# Side-chain requirements of a minibinder for a YdbL-like protein

The target is the YdbL-like protein DUF1318 from Desulfotignum: MRIKQWALYTIIGIAAVLTLADSVPAQGIKERMKERLPVIAQLKTQGIVGENNRGYLDFVGNEKTHEALIAQENQDRKTVYAHIAKQQNTSLSVVEKNRALQLIERAAPGTYVQMPDGTWVQK

The starting design is an 86-residue minibinder: DEEEDDRLDLIFWMENGKSGVEQMADNYLAIRRQLREAARGASPEQRRRVRRQLRAMREFVLEVFREEPPNSPAHRRLLRLVTADQ

A model of the two together, with the target as the first chain:
């Protein structure tokens, strides 16, 4: 019985894909955002961070903590916004502004949000 | 599971069949309603603050047309909405 060379390449290709997937960090944007959610929620409750008028987290006052975590969240948000902008054939700025308005409308009571005029208000 | 669904909604805010401009119009109307309600029975100072916020929100949305000319029904609806509020 002779094994076709094509079948061997298929088996090798599948193994390579599985190996590549195993070597990729299990840090999809969804997973990373889920892991940060408890810390971000606490920082929002403390009034340390709020939602700015471009759809990103920003420090409301002078106290700055977890700066790397906030920067990582904002990087992941920008990646998502850029993806949406491409899918909708619109600019990144439109996506950012629309998200900012959505969060002004939907943010939980007590959350700081930045209004379009640049002022911070507590919901 | 519930937290995950909420986070996906925040990230991917797309409603079925709505473009980003259509969603912006809905969000504009919702915030305008909240600001107008906050102004009812409010002090003169608070009413002036709400008027400034409404003006800034109109300008904030109008900047869309600097980047995206009003070339769709959704864009024209948003433009009419914000210019009628002046």
């Amino acid at each position: 019985m002779r094994i076709k060379q094509w079948a061997l390449y298929t088996i090798i290709g599948i193994a390579a894909v599985l190996t590549l997937a195993d070597s990729v960090p299990a840090q999809g944007i969804k997973e990373r955002m889920k892991e940060r959610l408890p810390v971000i929620a606490q920082l929002k409750t403390q009034g340390i961070v709020g939602e700015n008028n471009r759809g990103y987290l920003d420090f409301v006052g002078n106290e700055k903590t977890h700066e790397a975590l906030i920067a990582q969240e904002n990087q992941d948000r920008k990646t998502v916004y850029a993806h949406i902008a491409k899918q909708q054939n619109t600019s990144l700025s439109v996506v950012e502004k629309n998200r900012a308005l959505q969060l002004i409308e939907r943010a939980a009571p007590g959350t700081y949000v930045q209004m379009p005029d640049g002022t911070w208000v507590q919901k | 599971d519930e937290e995950e669904d909420d986070r996906l909604d925040l990230i991917f805010w797309m409603e079925n069949g709505k473009s980003g401009v259509e969603q912006m119009a809905d969000n504009y109307l919702a915030i305008r309603r909240q600001l107008r309600e906050a102004a009812r029975g409010a002090s003169p100072e608070q009413r002036r603050r709400v008027r400034r916020q409404l003006r800034a929100m109109r300008e904030f949305v109008l900047e869309v047309f600097r980047e995206e000319p009003p070339n769709s029904p959704a864009h024209r609806r948003l433009l009419r909405l914000v210019t009628a509020d002046q």

The site centres on a target helix bearing V94, K97, N98, L101 and E105, flanked by M115, P116 and D117. Binder helices 2 and 3 cover this surface, while helix 1 reaches towards the target's M33, L37 and V80.

All structures and outcomes described here come from computational predictions evaluated at the interface, not from measurements. Each trial makes one mutation in the parent sequence, the best design up to that point, and is compared with it. Mutated residues always belong to the binder.

## Helix 4 and the edges of the site

The first trial, R80->A, removes a charged side chain from helix 4 that has no stable contact with the target. The result is a predicted gain, and A80 enters the parent sequence. Alanine makes no stable contact either, but the binder shifts. Its Q23 and M24 now rest against the target's N98 and V94, respectively, and its N27 gives up packing with Q102 while gaining a hydrogen bond to the N98 backbone. The benefit appears indirect, and the contacts do not reveal how position 80 brings it about.

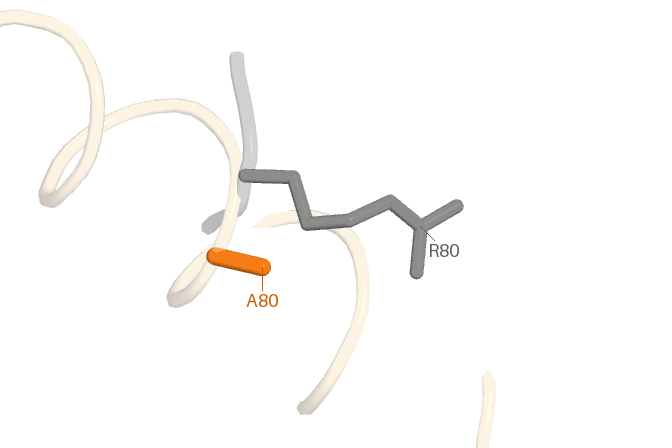
R80->A is shown with the old side chain in gray and the new one in orange, while target residues, otherwise blue, lie too far away to be drawn. Dashes in these pictures mark polar contacts in a single prediction; the text counts only contacts that most of the models share.

Q53->A shortens a helix 3 glutamine that only grazes the target's M115, D117, T119 and V121. Predicted affinity is much lower. Alanine keeps no lasting contact, and as the binder moves, its R52 loses a salt bridge to the target's D117 and its W13 leaves the target's Q102. Light as its contacts are, the glutamine may help set the angle at which the binder sits.

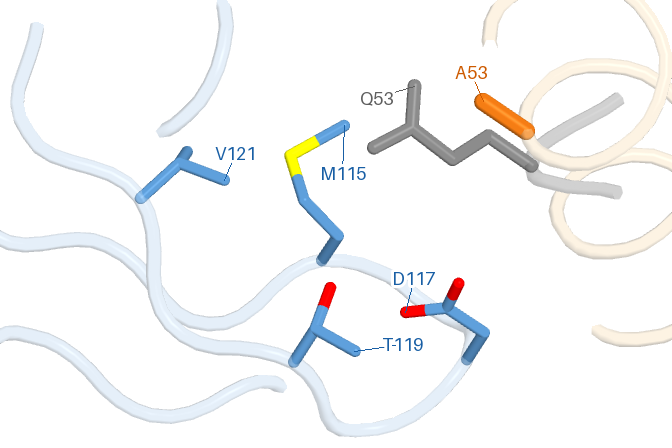
Q53->A is shown beside target residues M115, D117, T119 and V121.

R7->E reverses the charge of a helix 1 residue that, in this parent sequence, just brushes the target's K30. The mutation is expected to hurt. Glutamate lies against the target's L37 and forms a salt bridge with K44, but it also approaches the negatively charged E51. In the shifted complex, binder residues G20, Q23 and N27 all lose interactions with the target's N98. Those losses, perhaps together with charge repulsion, seem to outweigh the new salt bridge.

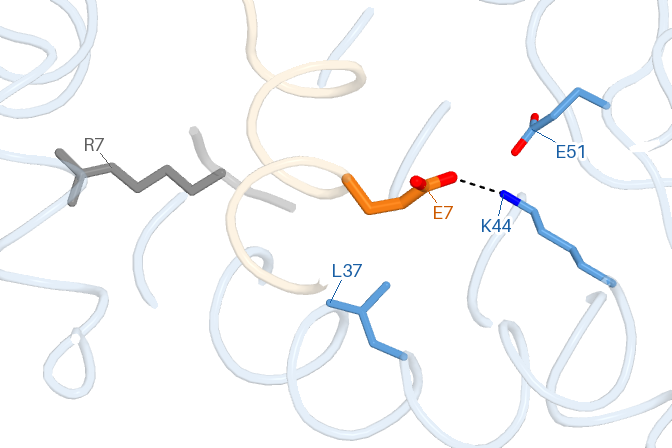
R7->E is shown with target residues L37, K44 and E51, the old binder superimposed on the new pose.

## The surface around the target's L101

F60->P replaces a helix 3 phenylalanine that nestles among the target's N53, R54, K97, L101 and P116, and whose backbone hydrogen-bonds to K97. The predicted loss is large. No reliable placement of the binder emerges, so new contacts cannot be assigned. Proline both removes a broad aromatic surface and, lacking a backbone NH, tends to break helices. Either effect could be responsible.

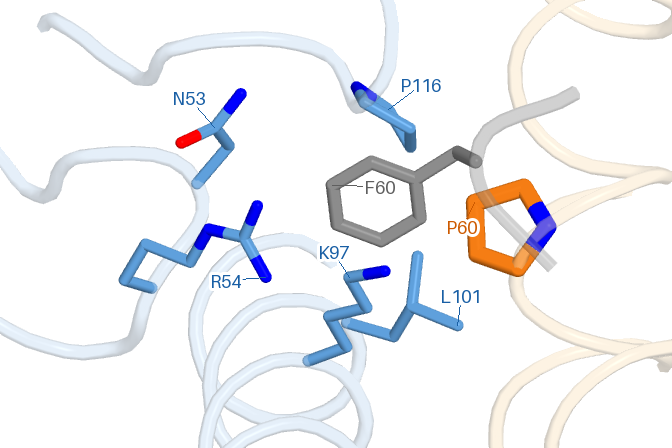
F60->P is shown among target residues N53, R54, K97, L101 and P116.

I31->V trims one carbon from a helix 2 side chain that lies against the target's I104 and E105. This variant is a better predicted binder, and V31 is carried forward with A80. Valine contacts the target's L101 and I104. As the binder resettles, its Q34 packs against the target's E105 and hydrogen-bonds to that residue's backbone, while its M57 reaches L101. A smaller, still hydrophobic side chain plausibly lets its neighbours fit more closely.

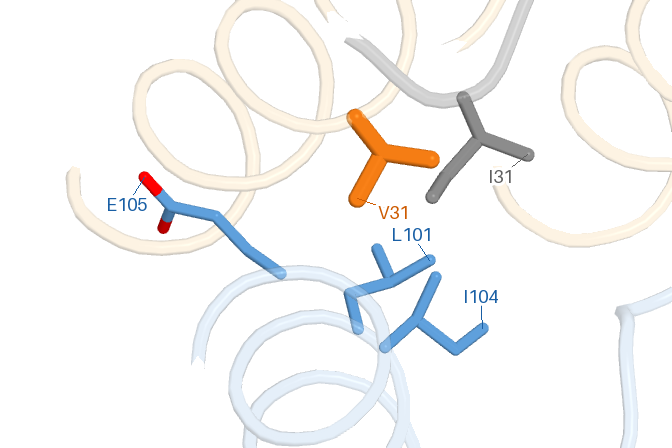
I31->V is shown with target residues L101, I104 and E105.

N27->T alters the residue one turn earlier, where asparagine hydrogen-bonds to both the side chain and the backbone of the target's N98 and touches L101 and Q102. Predicted affinity is lower. Threonine keeps the packing and the side-chain bond but not the bond to the N98 backbone. The backbones of binder residues G20 and M24 also lose their bonds to N98, and new bonds elsewhere, to the target's Q88, S93 and K123, do not compensate. The longer amide, with separate donor and acceptor groups, probably suits this polar network better than a hydroxyl does.

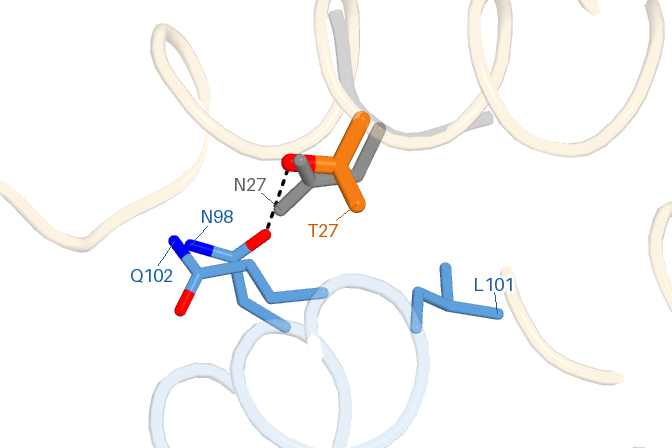
N27->T is shown facing target residues N98, L101 and Q102.

## Helix 1 and the adjoining loop

N16->G removes a loop side chain that has no persistent partner on the target. Predicted affinity is essentially unchanged, and the parent sequence is retained. Glycine likewise has no partner, although a shift brings the binder's W13 onto the target's V95. The asparagine appears to contribute little.

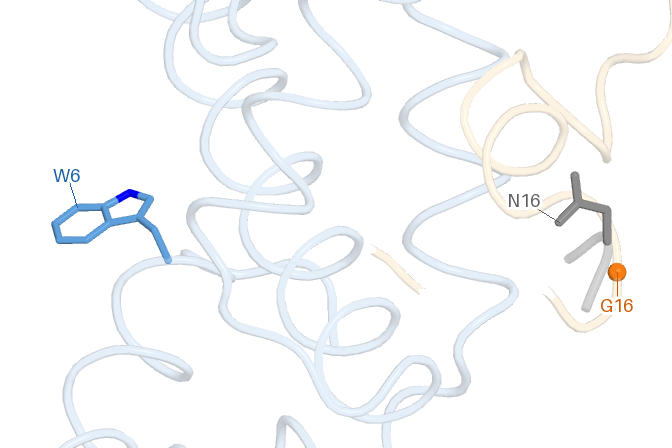
N16->G is shown near target residue W6.

R7->E is now tried in the parent sequence containing V31, where the arginine rests on the target's L37. It is expected neither to help nor to hurt, and is not kept. Glutamate again meets the target's L37 and pairs with K44, while the binder's E4 and L8 add packing around the target's M33, K34 and L37. Neither the close approach to E51 nor the loss of N98 contacts recurs, which may explain why the same mutation is tolerated in this background.

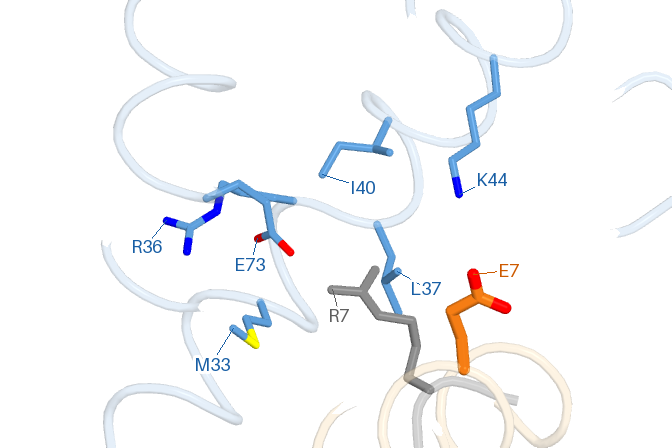
R7->E is shown with target residues including M33, L37, I40 and K44.

## The inner faces of helices 2 and 3

M24->F puts an aromatic ring in place of a helix 2 methionine that fits against the target's V94, K97 and N98, with a backbone hydrogen bond to N98. The variant is a far poorer predicted binder. Phenylalanine touches K97, N98 and L101 but gives up V94 and the hydrogen bond. Although the binder's E63 gains packing with K97, its N27 loses the bond to the N98 backbone, its M57 leaves L101, and its F60 loses the bond to K97. The rigid ring probably displaces neighbours that flexible methionine accommodates.

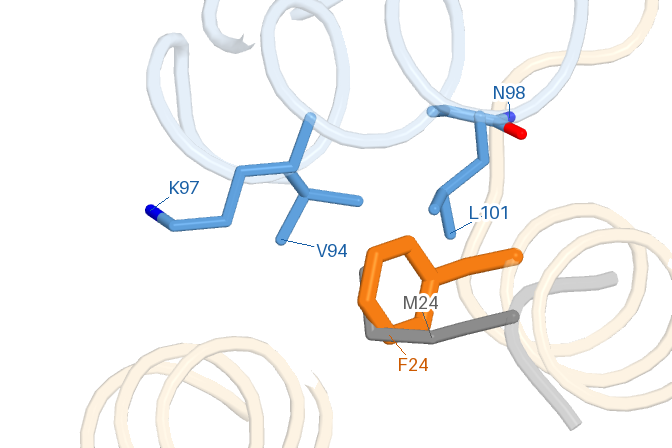
M24->F is shown against target residues V94, K97, N98 and L101.

A56->G deletes a helix 3 methyl group that sits on the target's P116 and D117. There is no clear predicted gain or loss, so alanine stays. Glycine only skims those residues, while the binder's E4 and D6 pick up contacts with the target's L37, R99 and R106. Either the methyl group matters little or the distant gains offset its removal.

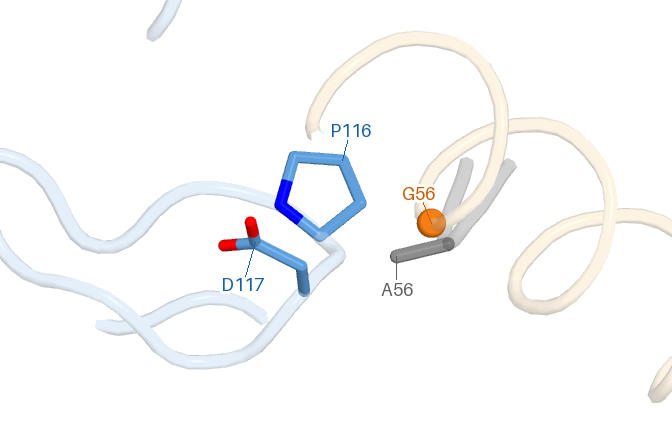
A56->G is shown beside target residues P116 and D117.

## Helix 1 and the rim of the interface

R7->L exchanges the arginine lying on the target's L37 for a shorter, hydrophobic residue. Predicted affinity stays about level, and the mutation is set aside. Leucine forms no stable contact, suggesting that the L37 interaction is dispensable.

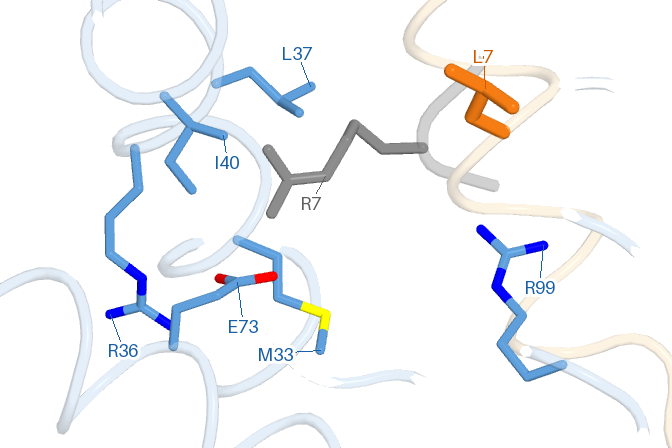
R7->L is shown with target residues including M33, R36, L37 and I40.

W13->M replaces a helix 1 tryptophan that leans on the target's N98 and Q102. The variant is a comparable predicted binder and is not adopted. Methionine makes only glancing contact with the target's I84, Q88 and Q102, so the large ring apparently supplies less than its size would suggest.

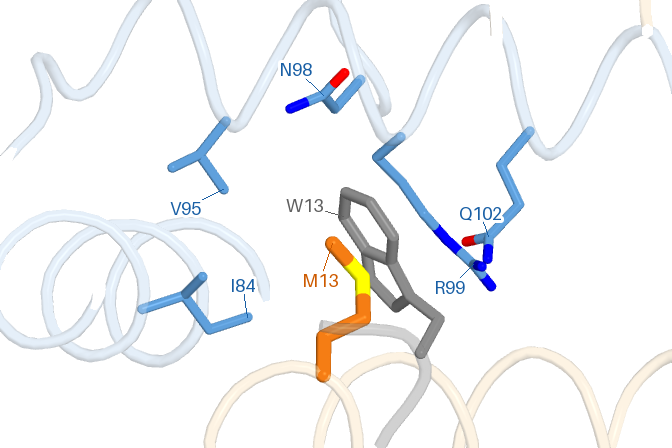
W13->M is shown among target residues I84, V95, N98, R99 and Q102.

R7->F substitutes an aromatic ring for the arginine that contacts the target's L37. The predicted effect is negligible, leaving the parent sequence as it is. Like leucine, phenylalanine finds no lasting partner, so hydrophobicity alone seems insufficient to create an interaction here.

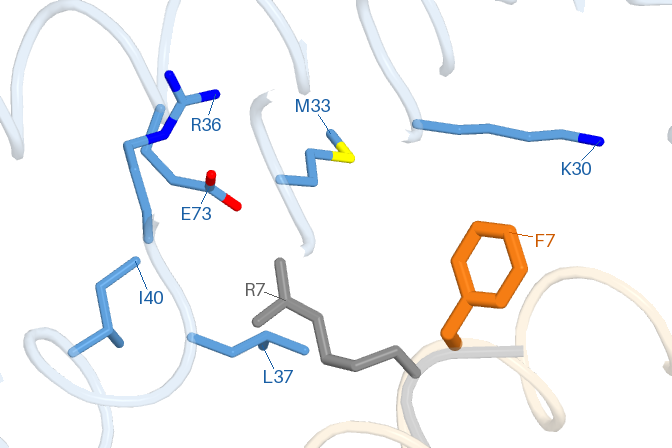
R7->F is shown with target residues including K30, M33, L37 and I40.

A30->G strips a helix 2 methyl group from its place against the target's E105. Predicted affinity hardly moves, and alanine is retained. Glycine has only slight contact with E105, but the binder shifts so that its W13 meets the target's V95 and its Q34 hydrogen-bonds to K123. These additions may balance a small local cost.

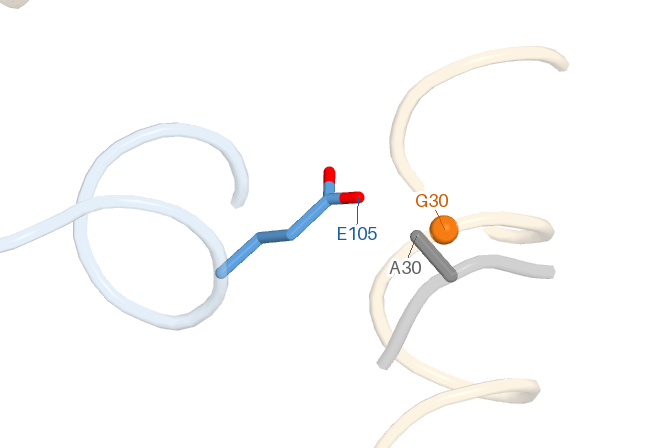
A30->G is shown next to target residue E105.

E4->M replaces a helix 1 glutamate that holds no regular contact with the target. No appreciable change in affinity is predicted, and the mutation is dropped. Methionine reaches the target's K34, and the binder's L10 settles against the target's V80 and Y81. Such peripheral packing appears to add little.

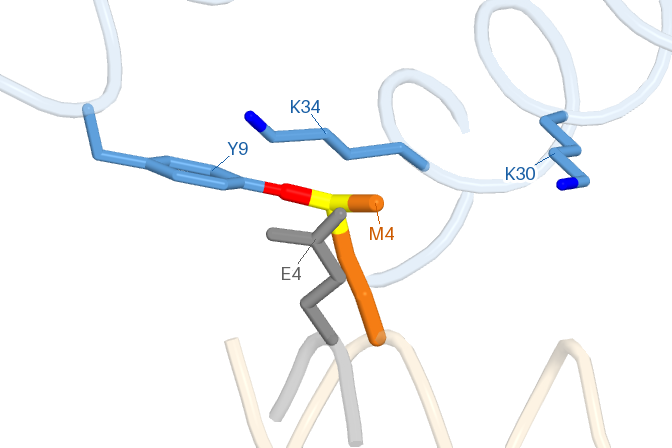
E4->M is shown with target residues Y9, K30 and K34.

E3->R reverses the charge of the neighbouring glutamate, which also lacks a consistent target partner. The variant is about equal to the parent sequence in predicted affinity and does not replace it. The binder shifts, but arginine remains unengaged, as would be expected of a position outside the interface.

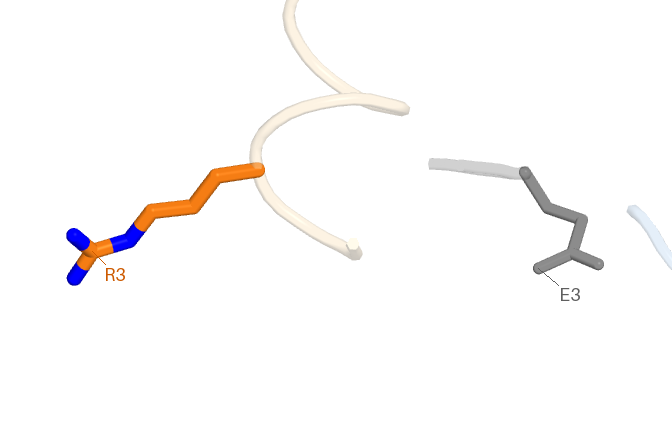
E3->R is shown with the old binder superimposed on the new pose and no target residue near enough to draw.

## What the target wants from a binder

The best design overall, a better predicted binder than the starting one, carries R80->A and I31->V: DEEEDDRLDLIFWMENGKSGVEQMADNYLAVRRQLREAARGASPEQRRRVRRQLRAMREFVLEVFREEPPNSPAHRRLLALVTADQ

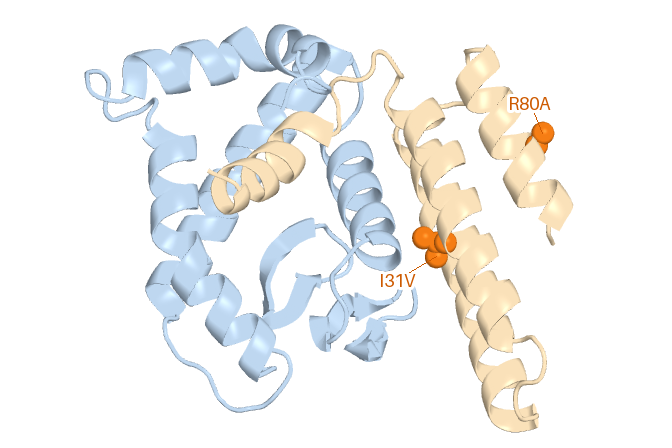
The final complex is shown with the target in pale blue, the binder in pale orange and the side chains that differ from the start as orange spheres.

The predictions favor an interface carried by binder helices 2 and 3 around the target's K97, N98 and L101. On helix 2, they favor flexible methionine at position 24, an asparagine amide at 27 to hold the target's N98, and compact, hydrophobic valine at 31. On helix 3, they favor keeping phenylalanine at 60, against the target's L101 and P116, and glutamine at 53, beside M115. Modelled salt bridges from the binder's R52 to the target's D117, and from its E63 to R54 and K97, border this core, although no trial isolates them. Away from the interface, alanine is preferred to arginine at binder position 80.

The substitutions to avoid are a bulky ring at 24, threonine at 27, alanine at 53 and proline at 60. Binder positions 3, 4, 13, 16, 30 and 56 tolerate the mutations tried without benefiting from them, as does position 7, except where glutamate ends up near the target's E51. Above all, the predictions favor preserving the packing and hydrogen bonds around the target's N98 and L101 over adding contacts at the periphery.